Antibody Fv variants against an Abi family protein

Target, an Abi family protein from Bacillota: MYRTIKPKLSTKEQIEHLEKKGVKFVLISREEATDYLTKHNNYFKLTAYRKNFQKHPAGKFKGQYIGLDFQMLKDLAIIDMRLR

Starting Fv, with each chain numbered sequentially: VH: EVQLVQSGAEVKKPGASVKVSCKASGYTFTNYIIHWVRQAPGQGLEWIGGILLNNGFAFYRRKFQGRVTMTADTSTSTVYMELSSLRSEDTAVYYCARAPTRILRYLQYWGQGTLVTVSS VL: DVQVTQSPSSLSASVGDRVTITCRSSQSVLASNGKNLLSWYLHKPGKAPQLLIYEANKRASGVPDRFSGSGSGTDFTLTISSLQPEDFATYYCQQYGQFSFTFGQGTKVEIK

The two are predicted to dock like this:
Amino acid sequence: MYRTIKPKLSTKEQIEHLEKKGVKFVLISREEATDYLTKHNNYFKLTAYRKNFQKHPAGKFKGQYIGLDFQMLKDLAIIDMRLR
Amino acid sequence: EVQLVQSGAEVKKPGASVKVSCKASGYTFTNYIIHWVRQAPGQGLEWIGGILLNNGFAFYRRKFQGRVTMTADTSTSTVYMELSSLRSEDTAVYYCARAPTRILRYLQYWGQGTLVTVSS
Amino acid sequence: DVQVTQSPSSLSASVGDRVTITCRSSQSVLASNGKNLLSWYLHKPGKAPQLLIYEANKRASGVPDRFSGSGSGTDFTLTISSLQPEDFATYYCQQYGQFSFTFGQGTKVEIK
């Protein structure tokens, strides 16, 4: 019996990774965001919009995003898809 | 105190373009979104789109995609909205507006408005 | 887009009247943090819109107590308990739960 293991994040791990990067789930819950990522399988495309947001440059939260909620990533991806 | 000051009224012919400016003051500029909203005579308020001030990434309501361009100049704390291929129905007062924070999304601060008249 | 619809389109009232304006959203605007992402604005010709209510029921800074908001999910109400001369204006609800932000068509409150 041979099993192939793919080296990529589960949806749960994707959400945890976003949280560690300072992405908030205030406007949309973690559960709703998990459902969205599972249904659309679009983590990499969606999270590419993170680059448009500033990160803390120093201190305790260095490298974490400032003022970024998952709903904002979803909104931008939806709007931008209409232009592509 | 947060202030948004817009450029003056414009009169344009159909087919032309208009570029409206919005200068922000009273705080550190870069961690916000500036939204644009218009009101045509006898009509309600209509959201056009917004721009992230840190890098100039803009996003537009579907209706305006292809005709609107938003840009930001962080050195002067000014955003611009350009609307091209103007039609008579684009006659409106154009407002820039900002929320209290990037996550809080209700529009607390408004510019004074810029009347754009499109007439033949 | 999420559509928001106001009722009535216009009304006539006298100073001192209680005024009620409704707003219905085509989709729920209730966020997972329990807040309704709906605001109300007052707008007079020649002036910028003024935020009255955010999160459906919270008064913005400097807004008089006669203005109150209520509702949840898809159905919302703005109430002016005793209309004042400066309250003759057009009122808009707005959803900010997702892009595109959308406004109601407006309710014009006119002097009787």

All structures and binding effects described here were computed predictions, not measurements.

Mutant 1. With heavy L52W, predicted binding to the target went down. Leu52, in CDR-H2, had rested against target Asn52 and Phe53. The mutant could not be placed reliably on the target, so its contacts were unknown, but the indole may have been too large for a space that suited leucine. Leu52 was kept.

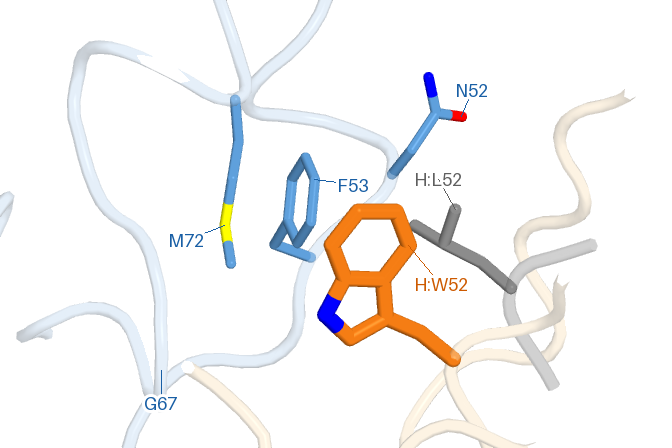
Heavy L52W beside target Asn52, Phe53, Gly67 and Met72, with the old side chain gray, the new one orange and target residues blue. Here and below, any dashes link polar atoms that lie close in one sampled model; the description keeps to bonds found in a majority of the models.

Mutant 2. What heavy R105I produced was weaker predicted binding. Arg105, in CDR-H3, had formed a salt bridge with target Asp75 while lying against target Leu27. No dependable pose emerged for the mutant. Isoleucine could in principle pack against a leucine but cannot pair with a carboxylate, so loss of the salt bridge was a plausible cause.

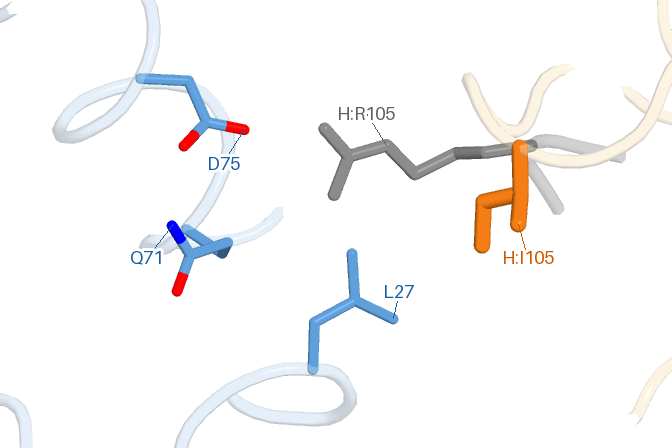
Heavy R105I laid onto the earlier design's pose, with target Leu27, Gln71 and Asp75.

Mutant 3. Introducing heavy R105K gave a decline in modelled binding. Lysine preserved the positive charge, yet the placement of the Fv was again uncertain. Charge alone therefore seemed insufficient. Arginine's longer reach and flat guanidinium group may have been needed to engage target Asp75 and Leu27 together.

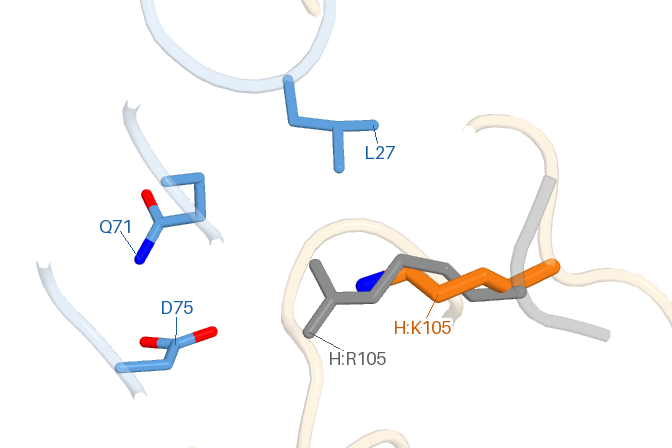
Heavy R105K with target Leu27, Gln71 and Asp75.

Mutant 4. When heavy N54R was made, computed binding fell. Asn54, in CDR-H2, had hydrogen-bonded to the backbone of target Asn52 and touched target Gln54. A long, charged side chain may have fitted poorly so near the target's main chain, although there was no trustworthy mutant structure to show this.

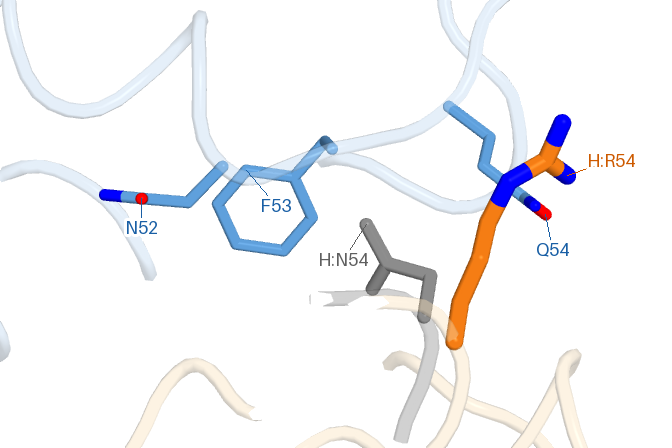
Heavy N54R laid onto the earlier design's pose, with target Asn52, Phe53 and Gln54.

Mutant 5. Heavy F59Y produced weaker predicted binding. Phe59, in CDR-H2, had sat against Leu76 and Ile79 on a target helix. Tyrosine adds only a hydroxyl, but burying that group among aliphatic side chains without a hydrogen-bond partner is costly. This remained an inference, since the mutant's pose was unreliable. The starting Fv was still the working design.

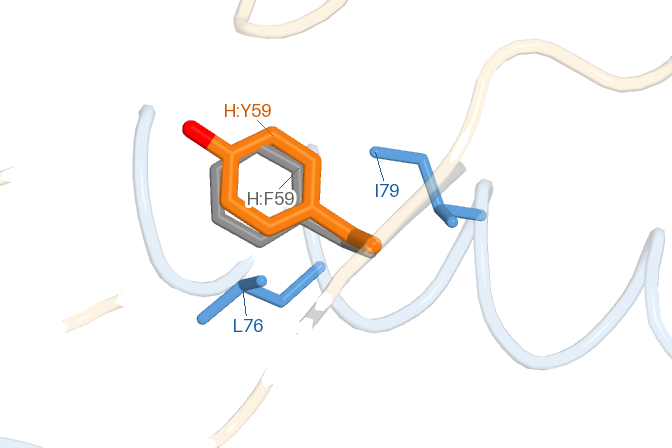
Heavy F59Y with target Leu76 and Ile79.

Mutant 6. Introducing heavy N55S together with light G97R gave a large improvement in predicted binding. In CDR-H2, Asn55 had hydrogen-bonded to target Asn52; Ser55 stayed against that residue and bonded to its backbone. In CDR-L3, Gly97 had only grazed target Gln71, whereas Arg97 hydrogen-bonded to it and formed a salt bridge with target Glu32. Elsewhere, heavy Phe59 gained contact with target Met72, heavy Arg62 and light Asn33 bonded to the target backbone at Ile78 and Val26 respectively, and light Leu37 left target Leu27. The added polar contacts offered a reasonable explanation, but neither substitution was tested alone. Both entered the working design.

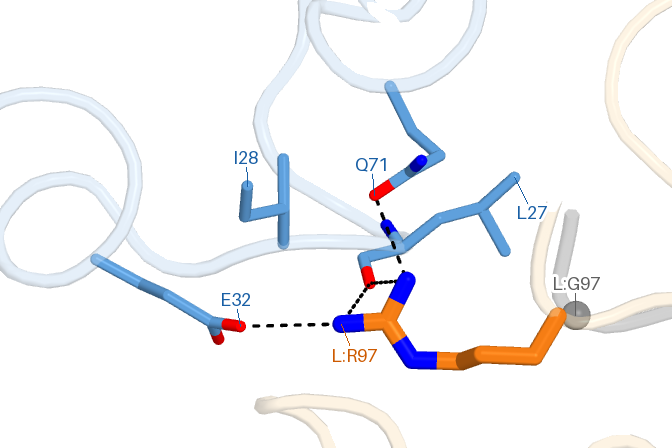
Light G97R with target Leu27, Ile28, Glu32 and Gln71.

Mutant 7. With light S100M, predicted binding went down sharply. Ser100, in CDR-L3, had made only marginal contact with target Ile79, and methionine merely brushed target Ile79 and Arg82. Further away, heavy Phe59 lost target Met72, heavy Arg62 lost its bond to the target Ile78 backbone, and light Ser32 lost target Ile28, although other contacts appeared, including heavy Ile103 with target Asp69. The local contacts explained little; the larger side chain may have shifted how the Fv sat. The substitution was dropped.

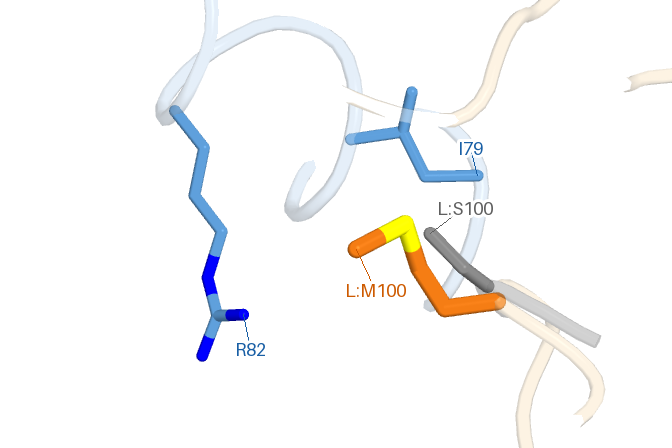
Light S100M with target Ile79 and Arg82.

Mutant 8. What light S100P produced was tighter modelled binding. Like serine, proline scarcely reached target Ile79. The gains lay elsewhere: the backbone of heavy Ala58 hydrogen-bonded to target Arg82, and light Ser32 bonded to the target backbone at Val26 and Leu27. Meanwhile, CDR-H3 gave up packing against target Lys24 and Gly67. Proline restricts the main chain and may have held CDR-L3 in a favorable shape. Pro100 was carried forward.

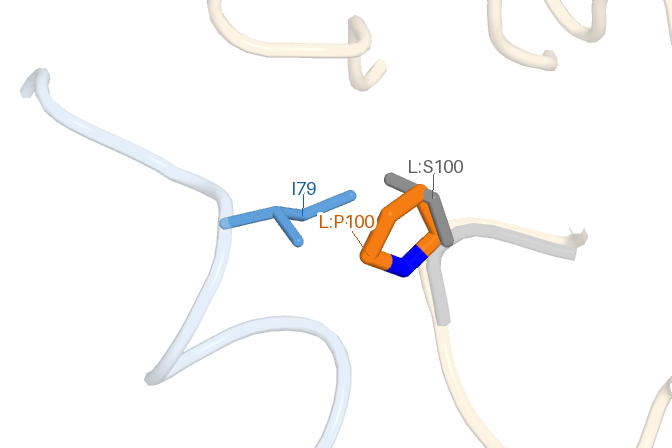
Light S100P with target Ile79.

Mutant 9. Introducing heavy R105Y brought a steep decline in predicted binding. Tyrosine retained the contact with target Leu27 and added target Met72, but the salt bridge to target Asp75 disappeared, as did the bond from heavy Ala58 to target Arg82. Extra nonpolar contact apparently could not replace the ion pair. Taken with the isoleucine and lysine results, this suggested a need for arginine itself, and Arg105 stayed.

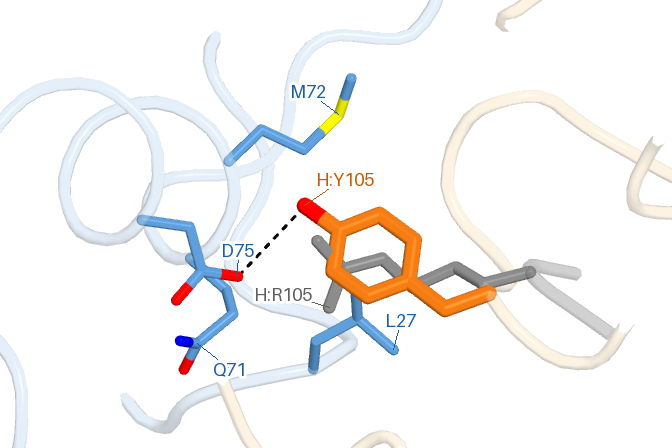
Heavy R105Y with target Leu27, Gln71, Met72 and Asp75.

Mutant 10. When light Q98L and light F99G were made together, computed binding dropped greatly. In CDR-L3, Phe99 had lain across target Met72, Asp75, Leu76 and Ile79. Glycine kept the backbone hydrogen bond to target Asp75 but lost all of that packing. Light position 98 remained peripheral, with glutamine skimming target Gln71 and Asp75, and leucine also approaching target Lys74. Removal of the aromatic ring was the likelier cause, perhaps along with a more flexible loop, though the two effects were not separated. Neither substitution was kept.

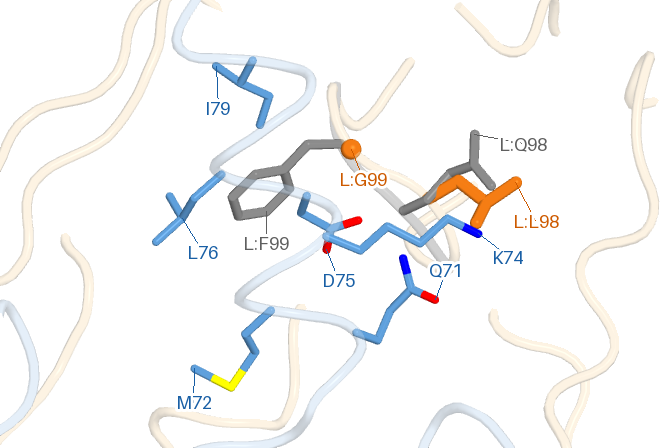
Light Q98L and F99G with target Gln71, Met72, Lys74, Asp75, Leu76 and Ile79.

Mutant 11. Heavy R102L produced tighter predicted binding. Arg102, in CDR-H3, had leaned on target Phe53 and hydrogen-bonded to the backbone of target Ile66. Leucine gave up that bond, kept the Phe53 contact and settled against target Gly67, as did neighboring heavy Ile103. Heavy Phe59 lost contact with target Ile79. Unlike heavy Arg105, this arginine had no salt bridge, so a compact hydrophobic residue probably suited the patch better and avoided the cost of desolvating a charge. Leu102 joined the working design.

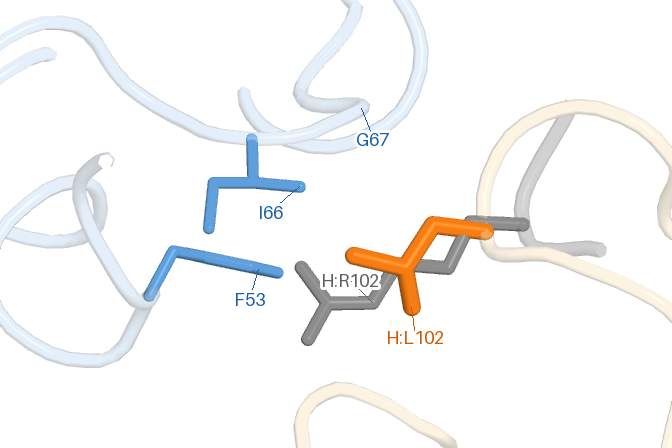
Heavy R102L with target Phe53, Ile66 and Gly67.

Mutant 12. Introducing light S32T gave no clear shift in modelled binding. Ser32, in CDR-L1, had hydrogen-bonded to the target backbone at Val26, Ile28 and Ser29. Threonine lost those side-chain bonds but kept the main-chain bond with target Leu27 and packed along the whole stretch from Val26 to Ser29. The broader packing may have offset the lost bonds. The working design retained Ser32.

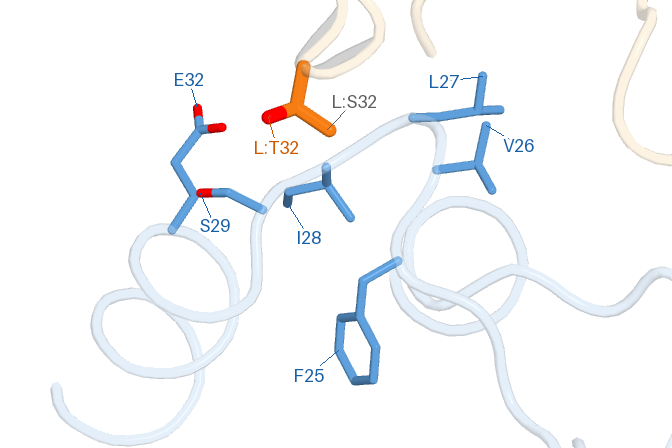
Light S32T with target Phe25, Val26, Leu27, Ile28, Ser29 and Glu32.

Mutant 13. With light Q98K, predicted binding stayed about where it was. Gln98 had made only glancing contact with target Gln71 and Asp75, and lysine placed a positive charge near target Lys74. Any repulsion appeared to cost little, perhaps because solvent screened it at the edge of the interface. Gln98 was left in place.

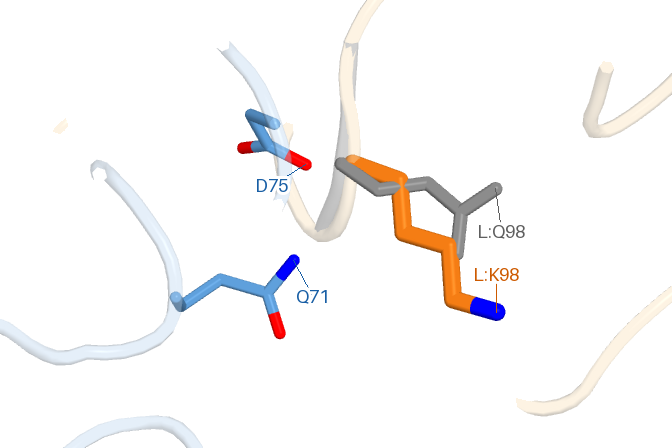
Light Q98K with target Gln71 and Asp75.

Mutant 14. What heavy S55R produced was essentially unaltered computed binding. Arginine still rested on target Asn52, while its hydrogen bond went to the backbone of target Lys51 instead of Asn52. Exchanging one backbone partner for another seemed an even trade, and this position accepted a side chain that adjacent heavy position 54 had not. Ser55 remained.

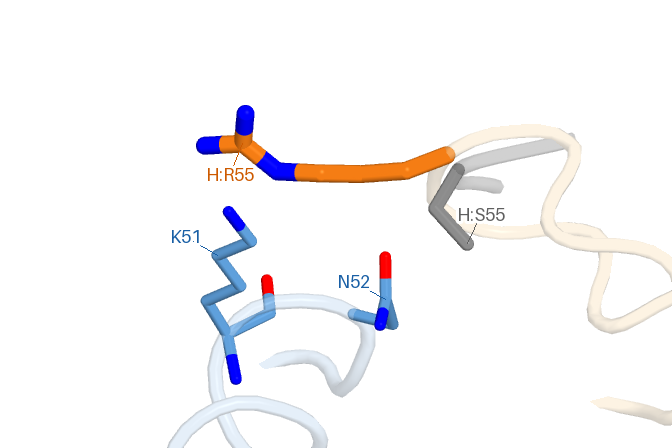
Heavy S55R with target Lys51 and Asn52.

Mutant 15. Introducing light R97K gave no appreciable change in predicted binding. In the working design, Arg97 hydrogen-bonded to target Gln71 and the backbone of target Leu27, and its earlier salt bridge to target Glu32 was absent. Lysine made only faint contact with target Leu27, Gln71 and Asp75. The contacts did not explain this tolerance, though a long, positively charged side chain may have been enough here. Arg97 was retained.

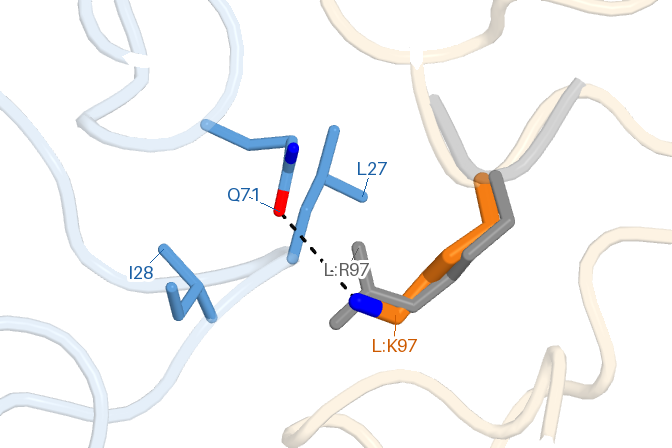
Light R97K with target Leu27, Ile28 and Gln71.

The best design overall was mutant 11, which carried heavy N55S and R102L with light G97R and S100P. It was predicted to bind far better than the starting Fv, and its interface was modelled with confidence.

Final sequence: VH: EVQLVQSGAEVKKPGASVKVSCKASGYTFTNYIIHWVRQAPGQGLEWIGGILLNSGFAFYRRKFQGRVTMTADTSTSTVYMELSSLRSEDTAVYYCARAPTLILRYLQYWGQGTLVTVSS VL: DVQVTQSPSSLSASVGDRVTITCRSSQSVLASNGKNLLSWYLHKPGKAPQLLIYEANKRASGVPDRFSGSGSGTDFTLTISSLQPEDFATYYCQQYRQFPFTFGQGTKVEIK

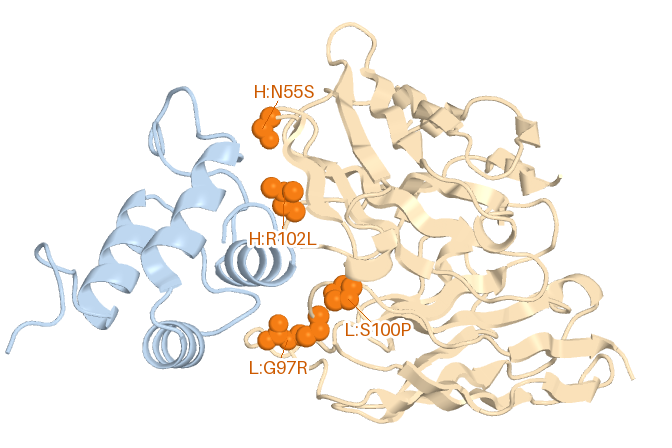
The whole final complex, with the target pale blue, the binder pale orange and side chains that differ from the start as orange spheres.

Against this target, the predictions favored hydrophobic packing alongside a specific salt bridge. Light Phe99, heavy Phe57 and heavy Phe59 together covered the target's helical face of Met72, Leu76 and Ile79, while heavy Arg105 paired with target Asp75. Around target Phe53, leucine was preferred at both heavy 52 and heavy 102. Small polar residues at light 32 and heavy 55 bonded to the backbone of target loops, although threonine and arginine, respectively, did about as well. In CDR-L3, the predictions favored proline at light 100, accepted arginine or lysine at light 97, and tolerated lysine at light 98.

The changes to avoid, by the same predictions, were replacement of heavy Arg105, even by lysine; tryptophan at heavy 52; arginine at heavy 54; a hydroxyl on the ring at heavy 59; and methionine at light 100. Removing the ring at light 99 probably belonged among them, although it was tested only alongside another substitution.